A phenylalanine on a β-strand stood out among the largely polar residues of the site addressed on SsrA-binding protein from Mycoplasmatota. The binder was a nanobody (VHH), altered by scripted replacements, each set made on the current lead. Nothing was tested at the bench, so all structures and effects on binding are computed predictions.

Target sequence: MSKVIVKNKFAKSDYEIASTYICGISLLGWEVKSIRAGNVKLTNAFCSISNKNELWLNNANVSQYMLVKCEPYRSRKLLMHKKEILRLKNELDRNALTLIPLSIFWSKNKIKVEIASVKHLKKYDKRQKIKKEEQNKIIKKIIY

Starting nanobody: EVQLVESGGGLVQAGGSLRLSCVASGITISNNLLAWYRQPPGNERDWVATIWKKQLHYADSVKGRFTVSRDNAKNTLYLQMNSLEPEDTATYYCWDQESKIWGQGTLVTVSS

A model of the two together, with the target as the first chain:
């Protein structure tokens, strides 16, 4: 049984999910301890594929003591079969998709990352929501 | 030899704008993940912005004020910084994921 450690709280509201993938993650020993304690954030985290076809998790914050030499935002290699990485790379390029983490979770005493290829289609819908909120502000000022 | 050279830093008044450049030599950056970081005086290096392909990502502290871009013909990464605040004072570094190379940095000082 898996247990979610952290979710990317804006993933559902900002994106339409095209595909999802489960990856391992290469971690330093202190990072494992911090993630077990829930000291991890995915705010503004994103994924990329290097020219060497390596899958990376970028800007995930794994926090620890301020006095310890650490890199909380260090890019961390995600572990997925090379065939699957190449397939994902082609999907991203063909469909102009963005790659983001959805969650970090426990599975059989291993830390796993769920990632997704997503579309920014909600950008137009978000603009319409902002316009509606501005109209509501104007109405409030008139009534008040 | 792979080098990243930042420029465009300087002293600017709060509310002002600066455009930083990072010129790459020895590698082609057109498909690379490139990032801007900054190190405020006496503090650790913080992530600012990243560009990879058509994807742009920003730290919350700079969203809406900073814009990262790339000119592939000039092999150059840019950071347009608007509405600068004193807390934006830092040495700004560019970083290339493929080579793992940092630039030497360019100092930005924002005065009140």
């Amino acid at each position: 049984m898996s247990k979610v450690i952290v979710k990317n709280k804006f993933a559902k509201s900002d994106y339409e999910i095209a595909s999802t993938y489960i990856c391992g993650i290469s971690l330093l020993g202190w990072e494992v301890k911090s993630i077990r304690a829930g000291n991890v954030k995915l705010t503004n985290a994103f994924c990329s594929i290097s020219n060497k076809n390596e899958l990376w998790l970028n800007n995930a914050n794994v926090s620890q003591y301020m006095l310890v030499k650490c890199e909380p935002y260090r890019s961390r290699k995600l572990l997925m079969h090379k065939k699957e990485i190449l397939r994902l790379k082609n999907e991203l390029d063909r469909n102009a998709l963005t790659l983001i983490p959805l969650s970090i979770f426990w599975s059989k005493n291993k830390i796993k990352v769920e990632i997704a290829s997503v579309k920014h289609l909600k950008k137009y819908d978000k603009r319409q929501k902002i316009k509606k909120e501005e109209q509501n502000k104007i109405i409030k000022k008139i009534i008040y | 030899e792979v080098q990243l050279v930042e420029s465009g830093g300087g002293l600017v008044q709060a509310g002002g704008s600066l455009r930083l450049s990072c010129v790459a030599s020895g590698i082609t950056i057109s498909n690379n993940l490139l990032a801007w970081y900054r190190q405020p005086p006496g503090n650790e290096r913080d992530w600012v912005a990243t560009i990879w392909k058509k994807q742009l990502h920003y730290a919350d502290s700079v969203k809406g004020r900073f814009t990262v871009s790339r000119d592939n013909a000039k092999n150059t990464l840019y950071l347009q910084m608007n509405s600068l605040e004193p807390e934006d004072t830092a040495t700004y570094y560019c970083w290339d994921q493929e080579s793992k190379i940092w630039g030497q940095g360019t100092l930005v000082t924002v005065s009140s």

Numbering is sequential along each chain and follows no antibody scheme. In the starting model, the binder's framework W47 and CDR2 residues T50 and H57 lay against that phenylalanine, target F46.

## Mutant 1

N32S and L33K altered CDR1, where N32 had hydrogen-bonded to target N51 and L33 had grazed target F46, S48 and N58. The mutant ranked far lower than the starting design, which remained the lead. No reliable complex emerged. Shortening a hydrogen-bonding side chain or placing a charge beside the target's aromatic ring could each have been responsible.

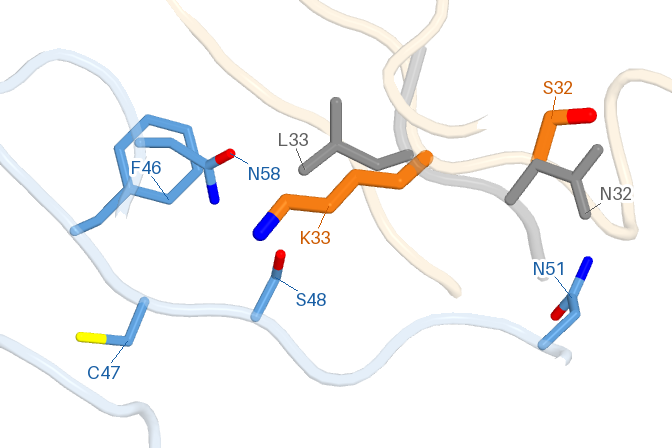
L33K and N32S near target F46, S48, N51 and N58, with old side chains in gray, new ones in orange and target residues in blue. Throughout, dashed lines are the polar contacts of just the one model drawn; the description keeps to bonds found in a majority of the models.

## Mutant 2

T50S, K53R and H57F were combined in CDR2. T50 and H57 had rested on target F46, and K53 had formed a salt bridge with D93 on a target helix. This mutant came out ahead in the prediction and became the current lead. S50 kept its predecessor's contact, R53 kept the salt bridge despite approaching the positive target K89, and F57 reached both target F46 and T98. A nonpolar ring plausibly suited this patch better than histidine, although no replacement was isolated.

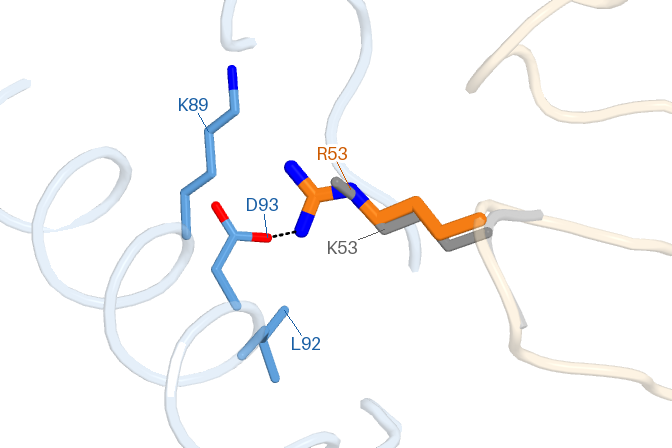
K53R beside target K89, L92 and D93.

## Mutant 3

The CDR2 replacements S50R and Y58L changed a serine lying against target F46 and a tyrosine in marginal contact with target N44. In silico, the pair underperformed by a wide margin and was dropped. R50 touched target F46 and N59, while L58 stayed peripheral. No lost contact explained the result, but confining a long, charged side chain beside the ring may have been costly.

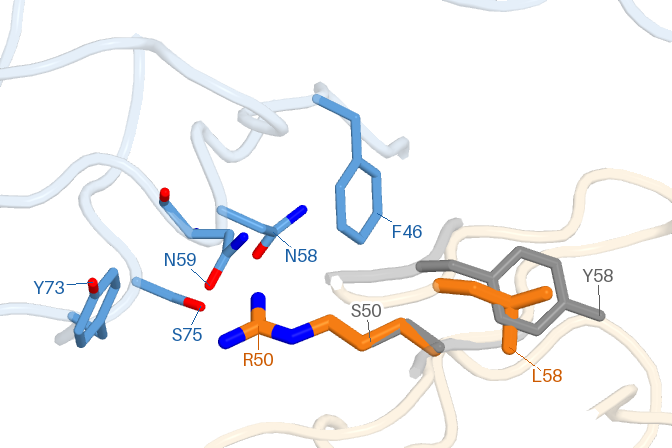
S50R and Y58L with target F46, N58 and N59.

## Mutant 4

L33I was paired with W52M. In the current lead, L33 leaned on target F46, while W52 in CDR2 covered target S48, I49 and L92 and hydrogen-bonded to the I49 backbone. The mutant came out far behind in the prediction and was discarded. It could not be placed with confidence, leaving open whether the branching of isoleucine or the flexible, nonpolar methionine fitted poorly.

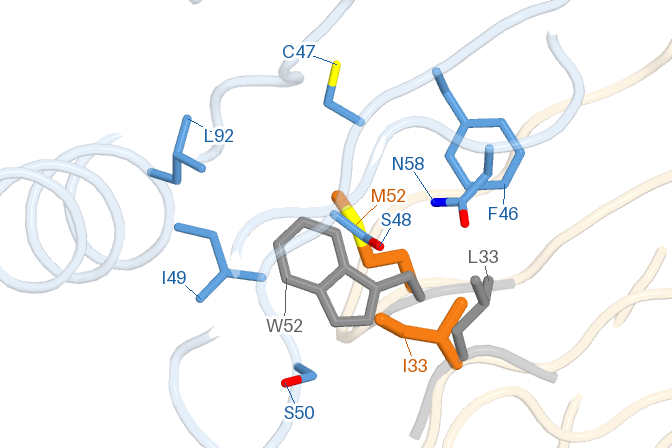
W52M and L33I with target F46, S48, I49 and L92.

## Mutant 5

S50L replaced the serine against target F46, and E98Q a CDR3 glutamate that had lain along target S50 and N51, hydrogen-bonding to the latter's backbone. The result ranked far below the current lead, which was kept. The model found no dependable binding position. Leucine may have crowded the target's ring, though an effect of neutralizing the glutamate could not be excluded.

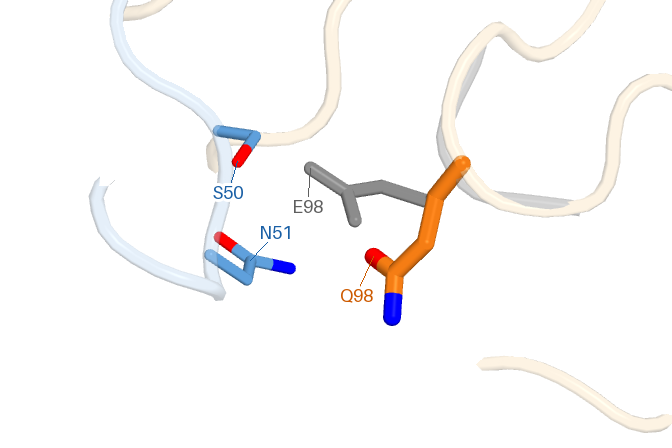
E98Q, overlaid on the earlier design's pose, beside target S50 and N51.

## Mutant 6

L33H and E98H put histidines where leucine had met target F46 and glutamate had met target S50 and N51. This combination strongly underperformed in silico and was not retained. H33 contacted target F46 and N58, whereas H98 lay against target K52, without the hydrogen bond to the target N51 backbone. That loss, or added polarity beside the ring, offered a likely explanation.

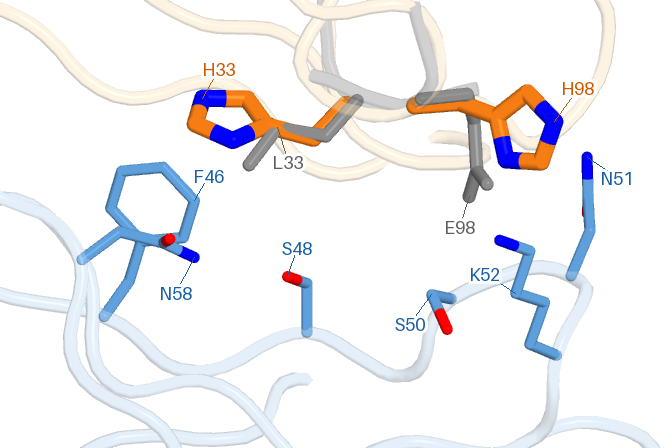
L33H and E98H with target F46, N51, K52 and N58.

## Mutant 7

R53H and F57L exchanged the salt-bridge partner of target D93 and the ring that had spanned target F46 and T98. The prediction put the mutant far behind, leaving the lead unchanged. L57 kept the same neighbors, but H53 scarcely reached target D93. Binder L33 and Q97 gained contacts with target S48, while framework D60 and K63 lost their hydrogen bonds to target N44. The shorter, mostly neutral histidine probably could not stand in for a full positive charge, and losing the aromatic ring may have added to the cost.

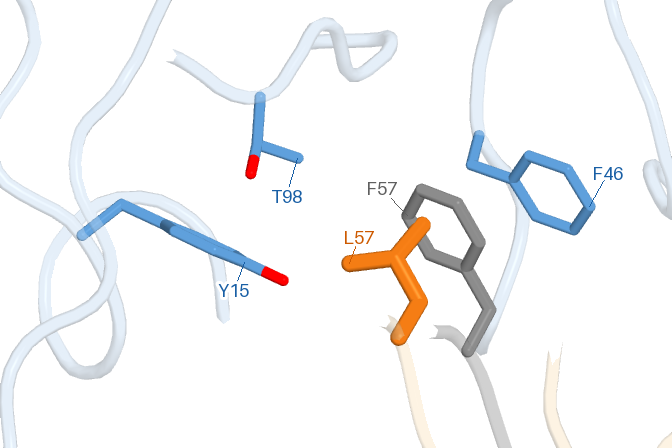
F57L among target Y15, F46 and T98.

## Mutant 8

S50L was combined with R53K, at binder positions that had faced target F46 and target D93 and K89, respectively. The mutant ranked much lower and was set aside. Its placement on the target was uncertain. Since lysine had formed the salt bridge in the starting design, suspicion fell on the bulky leucine shared with mutant 5.

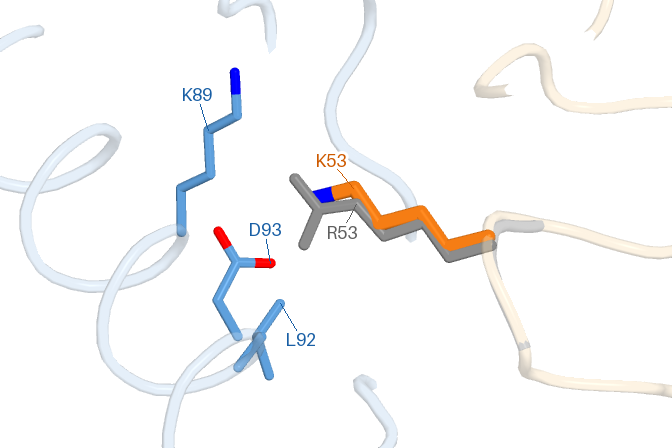
R53K, overlaid on the earlier design's pose, near target K89, L92 and D93.

## Mutant 9

S50T added a methyl group and F57Y a hydroxyl to two residues touching target F46, of which F57 also met target T98. The pair came out behind in the prediction and was not carried forward. Both new residues still touched target F46, but Y57 no longer packed against target T98, suggesting little room for even small additions.

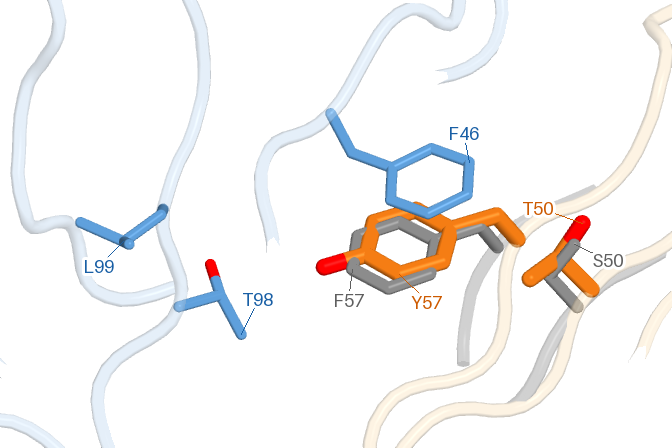
F57Y and S50T with target F46, T98 and L99.

## Mutant 10

N32R and Q55N were introduced together. N32 had hydrogen-bonded to target N51, and Q55, in CDR2, to the target L97 backbone while resting on target T98. The mutant ranked about level with the current lead, which stayed in place. R32 only brushed target N51, and binder E98 left target S50, but N55 kept the glutamine's contacts and added a hydrogen bond to target T98. Gains and losses may have cancelled, or each may have mattered little.

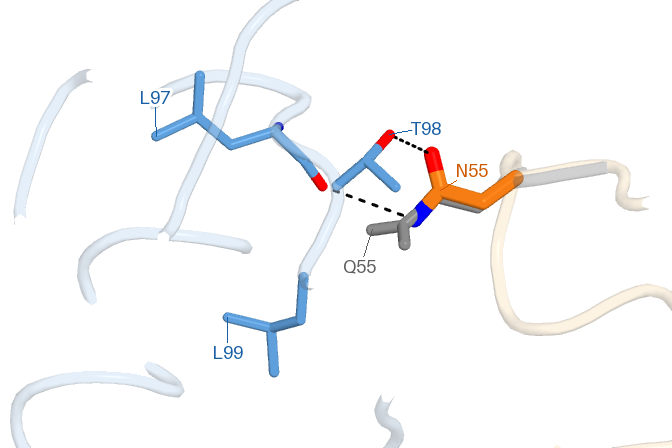
Q55N alongside target L97, T98 and L99.

## Mutant 11

R53K and Q55L replaced the arginine near target D93 and K89 and the glutamine at target L97 and T98. In silico performance was essentially unchanged, and the lead was retained. K53 preserved the salt bridge without closely approaching target K89. L55 still lay on target T98 but lost the backbone hydrogen bond, and binder E98 again left target S50. Either lysine or arginine thus appeared workable at position 53, and the bond from position 55 seemed dispensable.

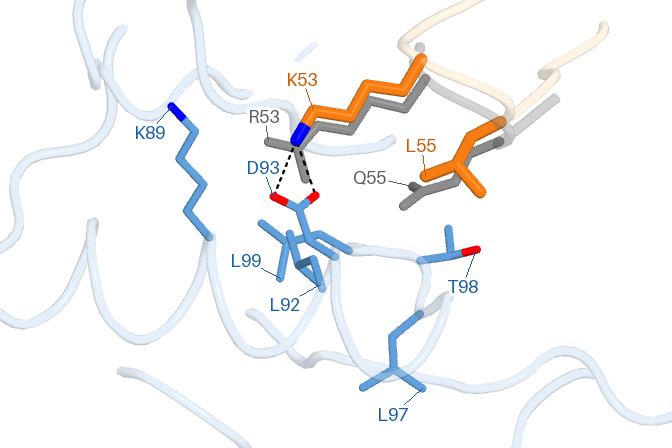
R53K and Q55L with target K89, D93, L97 and T98.

## Mutant 12

W52N replaced the tryptophan over target S48, I49 and L92, and Q97Y a CDR3 glutamine hydrogen-bonded to target N58. The mutant outperformed the current lead in silico and took its place. N52 retained only the hydrogen bond to the target I49 backbone, and Y97 skimmed target F46, N58, N59 and S75. Binder R53 now also bonded to that backbone and, with binder K54, packed against target D93. The framework's hydrogen bonds to target N44 were lost, as was binder E98's contact with target S50. The smaller residue may have let CDR2 settle differently, although the tyrosine could equally have supplied the gain.

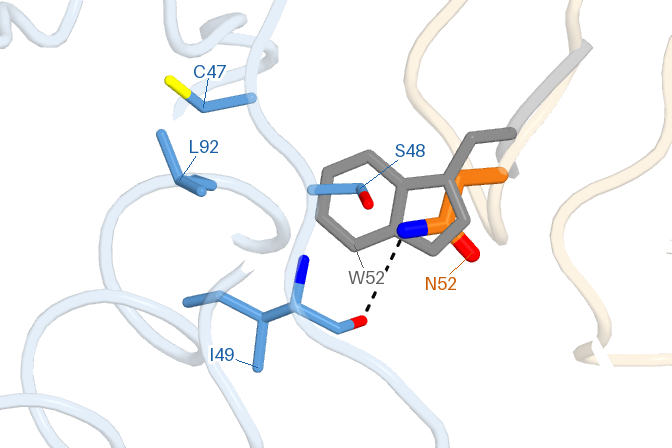
W52N beside target S48, I49 and L92.

## Mutant 13

N31D, Q55N and Y97Q spanned all three CDRs. N31 had lightly touched target N51, Q55 had hydrogen-bonded to target D93 and rested on target T98, and Y97 had sat loosely near target F46 and N58. This mutant ranked far lower and was abandoned. No trustworthy complex was obtained. Q55N had been tolerated in mutant 10, on a different lead, so the added negative charge or the removed tyrosine seemed the likelier cause.

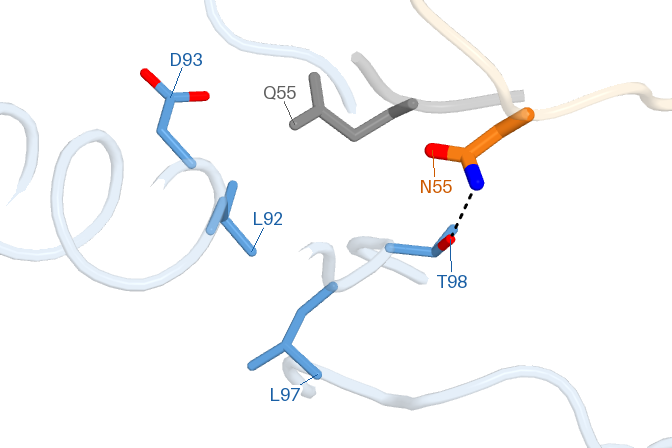
Q55N near target D93, L97 and T98.

## Mutant 14

Q55S shortened the residue contacting target D93 and T98, while Y97Q removed the tyrosine at the fringe of target F46. The mutant came out behind in the prediction, so mutant 12 remained the lead. S55 bonded to the target L97 backbone and touched target T98, and Q97 made only glancing contacts. Binder N52 and E98 gained contacts with target S48 and N51, respectively, but binder R53 lost its bond to target I49 and its packing on target D93. A second setback involving Y97Q suggested that tyrosine was useful, though its sparse contacts did not show why.

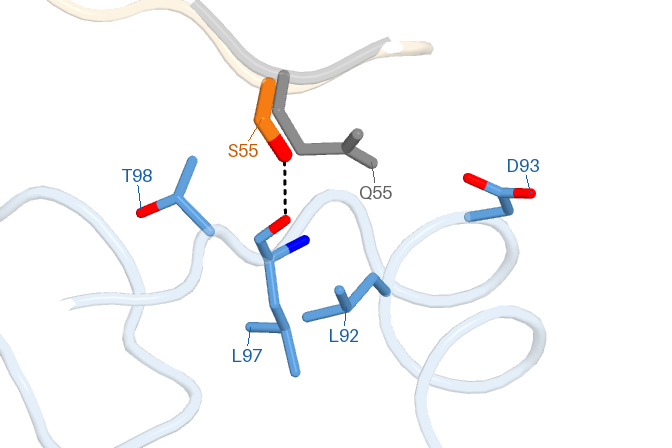
Q55S near target D93, L97 and T98.

## Mutant 15

N52W and Q55S replaced the asparagine bonded to the target I49 backbone and the glutamine at target D93 and T98. The mutant ranked higher and became the current lead. W52 again covered target S48, I49 and L92, S55 hydrogen-bonded to target T98, and binder E98 regained its hold on target S50 and N51. The contacts that binder R53 and K54 had acquired in mutant 12 disappeared. Broad tryptophan packing, now with Y97 present, may have outweighed that loss, but its share could not be separated from the serine's.

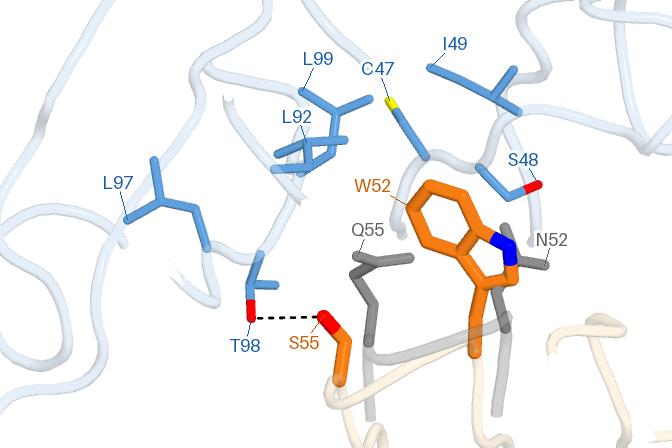
N52W and Q55S with target S48, I49, L92 and T98.

## The resulting design

Mutant 15 was the best design overall and ranked far above the start, from which it differed by T50S, K53R, Q55S, H57F and Q97Y. Its interface was predicted with confidence.

Final nanobody: EVQLVESGGGLVQAGGSLRLSCVASGITISNNLLAWYRQPPGNERDWVASIWRKSLFYADSVKGRFTVSRDNAKNTLYLQMNSLEPEDTATYYCWDYESKIWGQGTLVTVSS

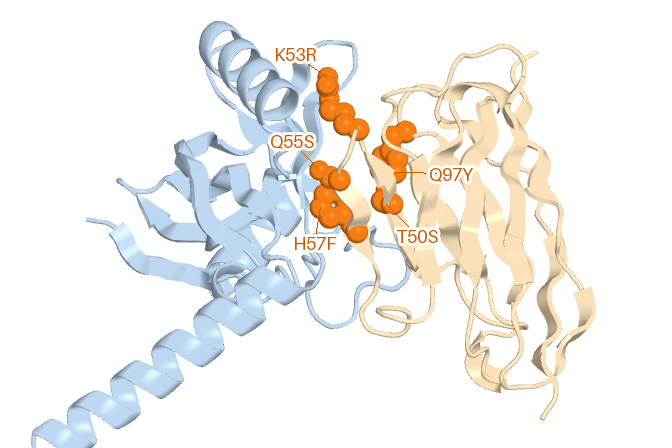
The final complex, with the target in pale blue, the binder in pale orange and side chains that differ from the start as orange spheres.

The predictions favored a binder that surrounded target F46 with nonpolar L33, W47 and F57 and a small serine at position 50. They also favored arginine or lysine at binder position 53, opposite target D93, and glutamate at 98, against target S50 and N51. At binder position 52, tryptophan spanned target S48, I49 and L92, although a hydrogen-bonding asparagine also served alongside Y97. That tyrosine accompanied the top designs despite making little contact, while position 55 accepted varied side chains depending on context.

The choices to avoid, each inferred from combined replacements, were larger residues at binder position 50, charged or polar ones at 33, methionine at 52, histidine at 53, and departures from F57 or E98. Above all, the predictions favored a snug, uncharged enclosure for the target's phenylalanine, together with a salt bridge to its helix.